# Editing a nanobody against a STAS domain protein

The target is a STAS domain-containing protein from Hymenobacteraceae.

Target sequence: MEILTQVTNAGLLVSLKGALDIHSNETVRQQLSIVFQRNTRFLLLDFSGVTEASPAGLRNLLPYVQQIQEQRKELVIFNLKDNIQELITTSGFDSLVTMVDSLETAIKYVNKRNLTKK

Starting nanobody, numbered sequentially rather than by an antibody scheme: EVQLVESGGGVVQPGRSLRLSCAASGFTFSESSMHWVRQAPGKGLEWIGNINHSGFATYNPSLKSLVTISRDDSTNTLYLQMNSLRAEDTAIYYCAKFEYSFDWPDLPLQSGYWGKGTLVTVSS

Structure prediction before any mutation:
């Protein structure tokens, strides 16, 4: 698992590459915990490089997703393969994140949320 | 208290279309992901799909060409449009609000709030 970050006008863009499974746990723990603490309202997670995901891999994200929600930040995920989309939605994990189809749609979502800030 | 009430079920002929509704109350509907699930007589639960608060919908691949999920946040209403209905689509249809389960993946459809369901019977 490789993780790259880029500051953008819409928020922090986080690009994931590799498998999100039991073998990625150490990388997730060390790198995403730091990324998720960045002072930004939106984290935009690009899954285009994610080749596979497992229940164990997603479960390991849960503490960090909960932390984002507690800080009133939003985690936006996009570019997921169909099987990963199904895993996230049928597990109920989609109640914890915002899934959209592309970076373009993620940016539109962010812009809409900024205009309707609650 | 969370309440989900399905409606629009009934007896329909094969090949026809039907739209089901789910009236929601007791929570912030506009910020919630909503699901449709069905159960045919003598069968287990079959997930149909969902729509999240951004309007992005995800479908069971076996049903993707037959169904459309939509929402109206101004009326707190979830919709299921079903087209080209077949006898095998006879089922009780439920709307649901899932919660993440630590027992996942073993029991993903047990957590959350469910309506009482609406019966759709596809019969000539």

All structures and outcomes here are computed predictions, and none has been confirmed by experiment.

## Asn52Val/Trp104Phe

Predicted affinity falls sharply with Asn52Val/Trp104Phe. In the starting binder, CDR2's Asn52 hydrogen-bonds to the backbone of target Met99, while CDR3's Trp104 lies against target Pro55, Leu58 and Ser91. Valine's side chain cannot make that bond, and phenylalanine offers a smaller ring. Either could matter, but the variant has no reliable pose to inspect.

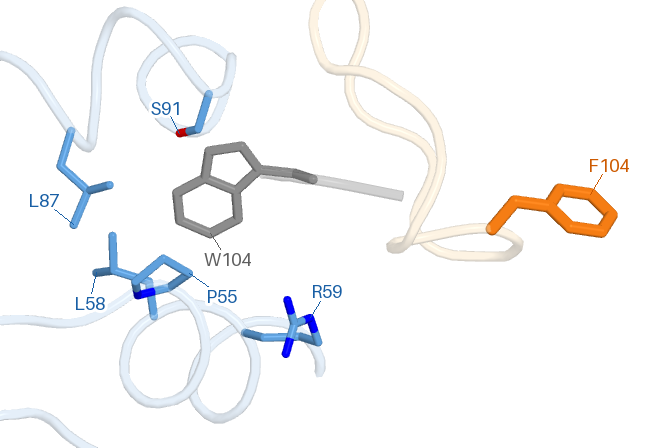
Trp104Phe overlaid on the earlier pose, with the old side chain gray, the new one orange, and target Pro55, Leu58, Arg59, Leu87 and Ser91 blue. Only one of the repeated predictions is pictured each time, with dashes for its possible hydrogen bonds; the description keeps to bonds found in a majority of the models.

## Ser33Gly

Ser33Gly underperforms the start in silico. This CDR1 serine hydrogen-bonds to target Asp94, whereas glycine makes no lasting contact. The missing hydroxyl is the likely cost, though a looser loop may contribute.

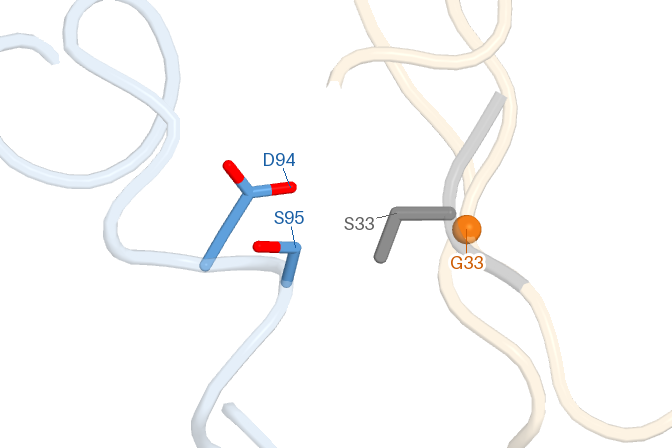
Ser33Gly beside target Asp94 and Ser95.

## Glu31Tyr/Pro105Gly

Glu31Tyr/Pro105Gly is predicted to destabilize the complex. CDR1 gives up Glu31's salt bridge to target Arg113, and CDR3 gives up Pro105's contact with target Pro55. Neither replacement finds a steady partner. Binder Ser33 also loses its bond to target Asp94, so several causes are plausible.

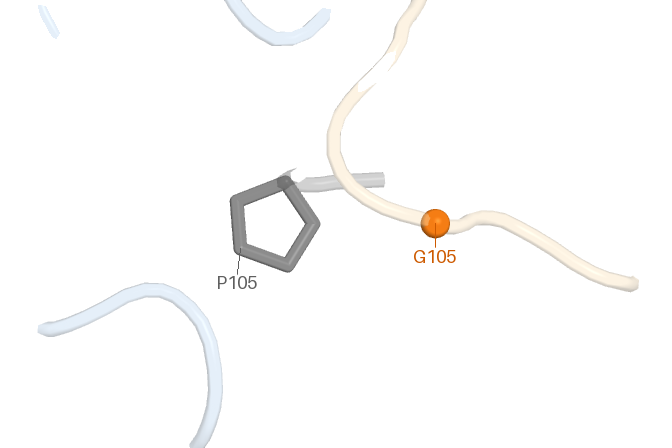
Pro105Gly, with the old binder overlaid on the new pose and no target residue near enough to draw.

## Ser54Val/Tyr100Val

With Ser54Val/Tyr100Val, predicted affinity rises, and this variant becomes the running best. In CDR2, Val54 keeps serine's contact with target Tyr109 and adds target Thr98. In CDR3, Val100 retains target Leu62, Gly92 and Leu96 but no longer reaches Phe93. Extra nonpolar packing at position 54 may outweigh the losses, which include binder Glu31's salt bridge, but the two edits cannot be credited separately.

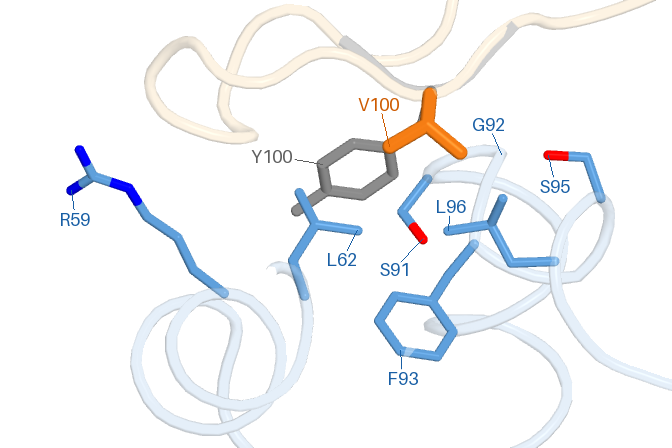
Tyr100Val among target Leu62, Gly92, Phe93 and Leu96.

## Asn52Tyr/Phe56Arg

Asn52Tyr/Phe56Arg badly underperforms the running best in silico. Before these CDR2 edits, Asn52 bonds to the backbone of target Met99, and Phe56 covers target Gln85, Met99, Val100 and Asp101. The variant cannot be placed with confidence. A bulky ring may not fit asparagine's site, and arginine may suit the partly nonpolar patch poorly.

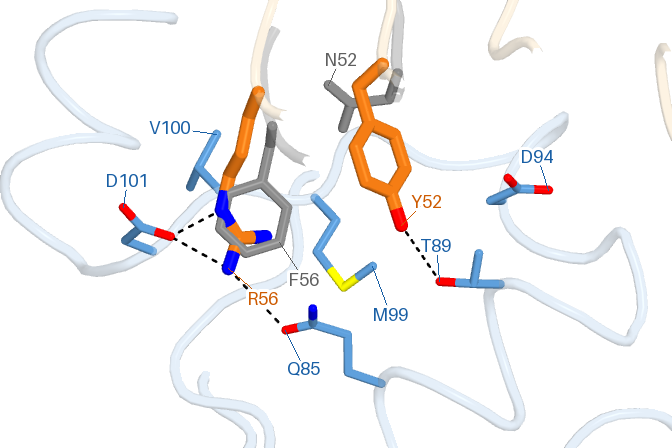
Asn52Tyr/Phe56Arg near target Gln85, Asp94, Met99, Val100 and Asp101.

## Ser33Asp/Pro105Asn

A steep fall in predicted affinity follows Ser33Asp/Pro105Asn. The original residues meet target Asp94 and Pro55, respectively, and no dependable pose emerges for their replacements. Aspartate would plausibly repel the target's Asp94, while asparagine removes proline's constraint on CDR3.

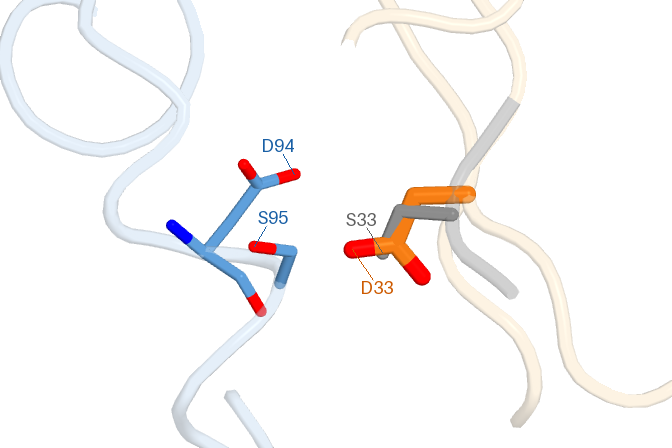
Ser33Asp next to target Asp94 and Ser95.

## Ala57Thr

Ala57Thr is predicted to stabilize the complex and is carried forward. The CDR2 alanine has no steady target contact, and threonine only grazes target Gln85, so the contacts do not explain the gain. A beta-branched side chain might favor the local backbone shape.

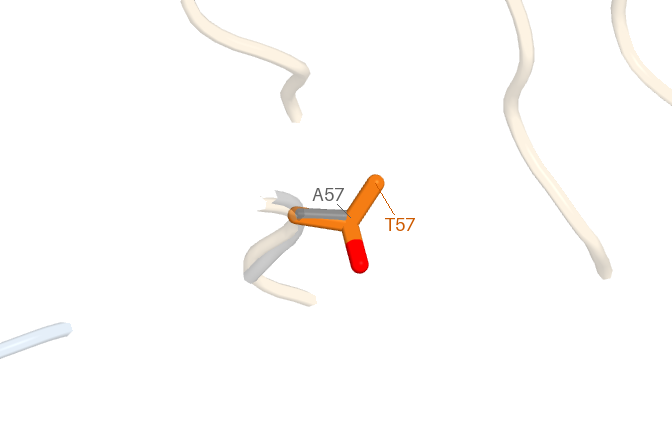
Ala57Thr, with no target residue close enough to show.

## Val100Lys/Leu107Gln

In silico, Val100Lys/Leu107Gln underperforms. Within CDR3, Lys100 keeps target Leu96 but loses valine's contacts with target Leu62 and Gly92, and binder Phe102 also leaves that Leu62. Position 107 has no steady contact before or after. A charge on a hydrophobic patch is the likelier problem, although an indirect effect of Gln107 remains possible.

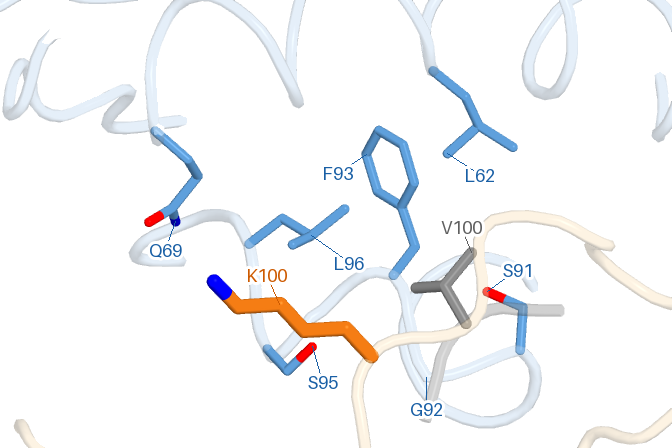
Val100Lys facing target Leu62, Gly92, Phe93 and Leu96.

## Thr58Arg

Thr58Arg is predicted to destabilize the complex severely. Both side chains at this CDR2 position hydrogen-bond to target Gln85, but arginine trades contact with target Thr89 for Glu86. Even with an acidic neighbor available, the site appears to prefer a compact residue that sits against the helix.

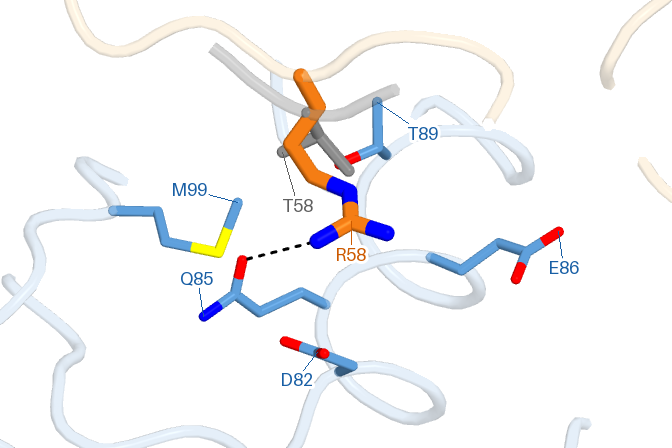
Thr58Arg alongside target Gln85, Glu86 and Thr89.

## Thr58Ser/Val100Tyr

Predicted affinity falls with Thr58Ser/Val100Tyr. Serine preserves threonine's contacts with target Gln85 and Thr89, despite lacking its methyl group. Tyrosine meets target Leu62 and Leu96 but misses Gly92, and binder Ser33 loses its bond to target Asp94. These shifts do not reveal which edit is responsible.

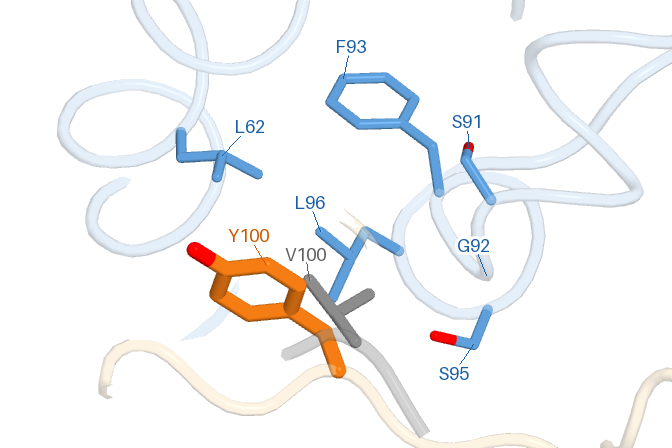
Val100Tyr near target Leu62, Gly92, Phe93 and Leu96.

## Phe102Pro

Phe102Pro outperforms the running best in silico and is kept. The CDR3 phenylalanine rests on target Leu62, whereas proline merely brushes target Arg59. Elsewhere, binder Val100 gains target Phe93, binder His35 bonds to target Asp94, and binder Ser33 switches to that aspartate's backbone. Proline may help by shaping the loop so that other residues fit better.

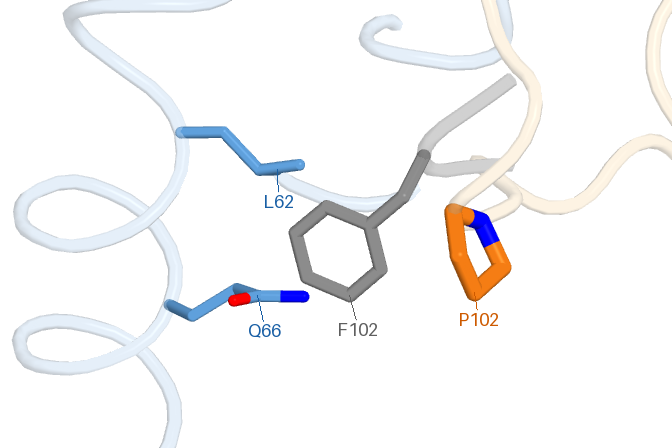
Phe102Pro with target Leu62 and Gln66.

## His53Thr

His53Thr lowers predicted affinity. The CDR2 histidine lies against target Thr98 and hydrogen-bonds to both it and target Tyr109. Threonine makes only glancing contact with Thr98, probably because it is too short to span the gap.

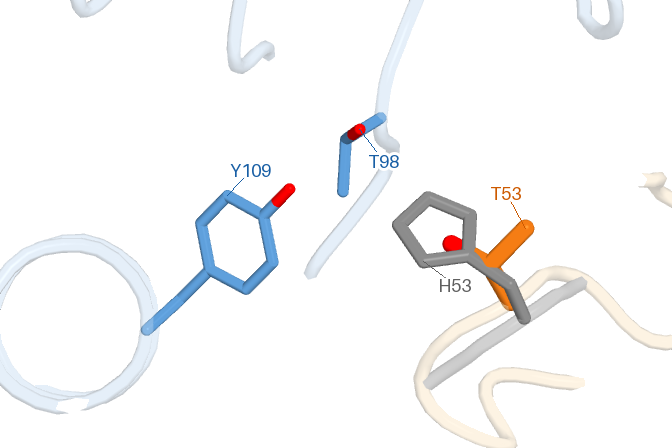
His53Thr opposite target Thr98 and Tyr109.

## Phe56Leu

Phe56Leu leaves predicted affinity about level and is not adopted. Leucine holds on to target Met99 and Val100 while giving up target Gln85 and Asp101. This suggests that covering the nonpolar part of the patch matters more than having an aromatic ring.

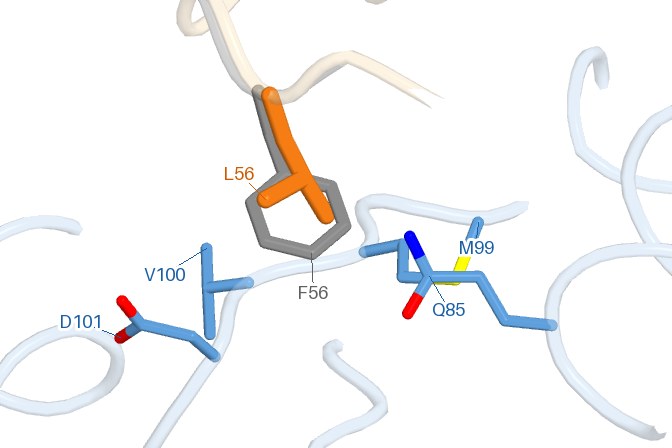
Phe56Leu against target Gln85, Met99, Val100 and Asp101.

## Glu31Asp/Val100Tyr

Glu31Asp/Val100Tyr is predicted to stabilize the complex, making it the running best. The shorter Asp31 loses the salt bridge to target Arg113. Tyr100 keeps valine's contacts with target Leu62, Gly92 and Phe93, adds Ser91 and Leu96, and hydrogen-bonds to the backbone of target Arg59.

That broader fit is a plausible source of the gain, though the edits are not separated. The same tyrosine was part of a losing variant with binder Ser58 and Phe102, so its value may depend on its surroundings.

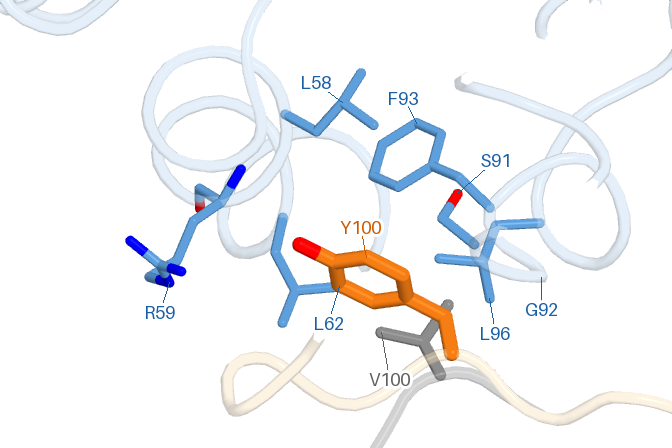
Val100Tyr among target Arg59, Leu62, Ser91, Gly92, Phe93 and Leu96.

## Phe98Arg/Pro105Ala

Phe98Arg/Pro105Ala underperforms by a wide margin in silico. In CDR3, arginine replaces phenylalanine's packing against target Thr90 and Gly92 with a hydrogen bond to the Thr90 backbone, and alanine loses target Pro55. Binder Tyr100 also loses its hydrogen bond and binder Pro102 its packing, suggesting a disturbance across the loop.

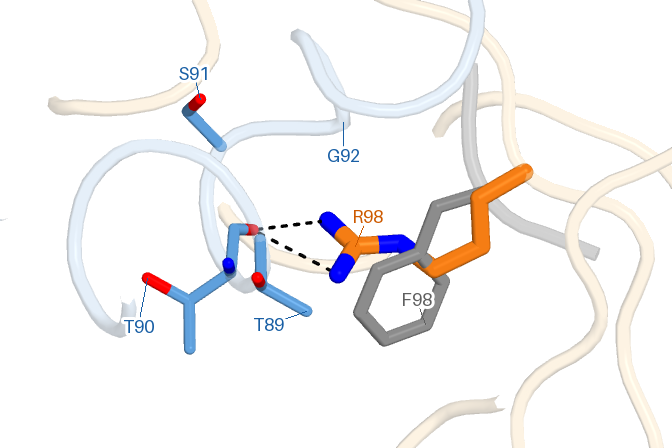
Phe98Arg beside target Thr89, Thr90, Ser91 and Gly92.

## Asn50Leu

Predicted affinity falls steeply with Asn50Leu. Leucine still touches target Thr89 but cannot reproduce the CDR2 asparagine's hydrogen bond to target Asp94. The binder's Thr58 and framework Trp47 lose packing too. A nonpolar group beside the carboxylate is probably costly, even though binder His35 now bonds to it.

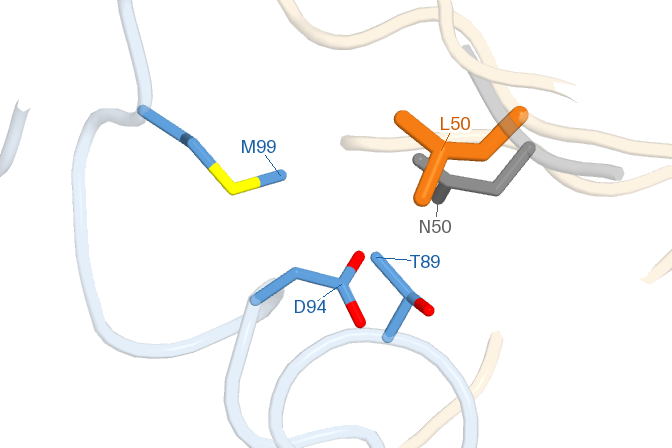
Asn50Leu near target Thr89, Asp94 and Met99.

## Tyr100Asp

Tyr100Asp is predicted to destabilize the complex greatly. It removes the ring that covers target Leu62, Phe93 and Leu96, along with the hydroxyl available to the backbone of target Arg59. No trustworthy pose results, but a short, charged side chain is likely a poor match for this greasy surface.

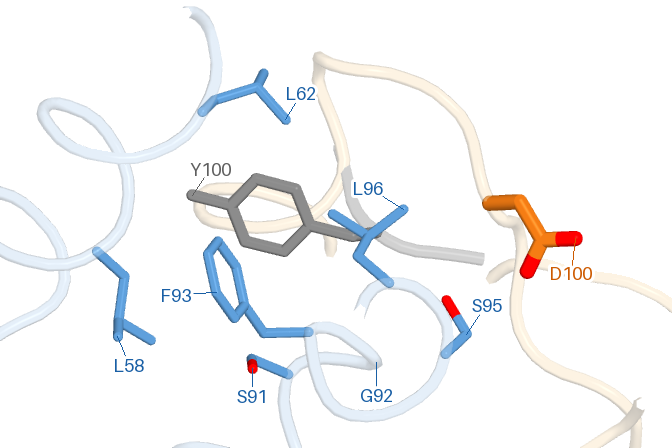
Tyr100Asp overlaid on the earlier pose, near target Leu62, Phe93 and Leu96.

## Phe56Leu with Asp31 and Tyr100 in place

On the current running best, Phe56Leu again makes little difference to predicted affinity, so phenylalanine stays. As before, leucine retains target Met99 and Val100 and drops Gln85 and Asp101, supporting the idea that hydrophobic cover is enough here.

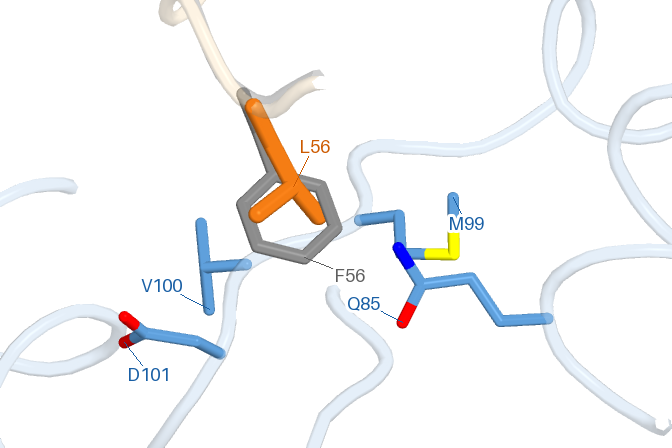
Phe56Leu with target Gln85, Met99, Val100 and Asp101.

## The overall best: Glu31Asp/Ser54Val/Ala57Thr/Phe102Pro

The best design carries these four edits, with binder position 100 back at its starting tyrosine. It far outperforms the start in silico, and its interface is modelled with confidence.

Final sequence: EVQLVESGGGVVQPGRSLRLSCAASGFTFSDSSMHWVRQAPGKGLEWIGNINHVGFTTYNPSLKSLVTISRDDSTNTLYLQMNSLRAEDTAIYYCAKFEYSPDWPDLPLQSGYWGKGTLVTVSS

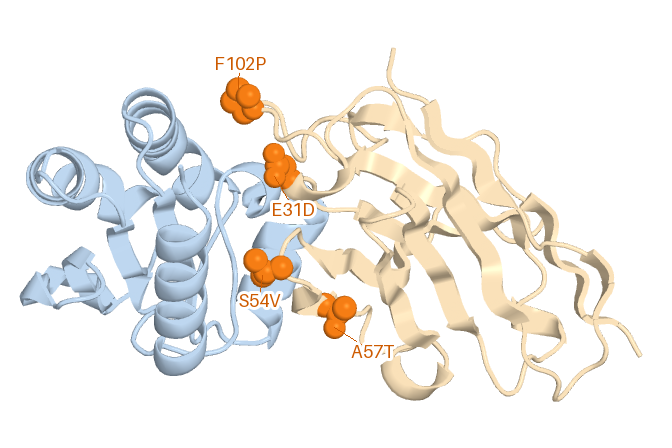
The whole final complex, with the target pale blue, the binder pale orange and side chains that differ from the start as orange spheres.

## What this target wants from a binder

The predictions favor small, neutral hydrogen-bonding residues facing target Asp94, supplied by binder Ser33 and Asn50. Nearby, binder Asn52 bonds to the backbone of target Met99, His53 reaches target Thr98, and compact Thr58 fits against target Gln85 and Thr89. Nonpolar cover completes CDR2, with valine at 54 and either phenylalanine or leucine at 56. Threonine is favored over alanine at 57 despite little direct contact.

In CDR3, the favored design spreads Phe98, Tyr100, Trp104 and Pro105 across the surface around target Pro55, Leu62 and Thr90 to Leu96. Binder position 100 accommodates valine or tyrosine depending on context, and proline at 102 probably helps through loop shape. The salt bridge from binder position 31 appears dispensable.

The predictions disfavor removing the polar groups at binder positions 33 and 50 or shortening 53. They also argue against charge within the interface: arginine at 58 and aspartate at 100 are each very costly alone, and paired edits that put a charge at 33, 56, 98 or 100 all underperform in silico.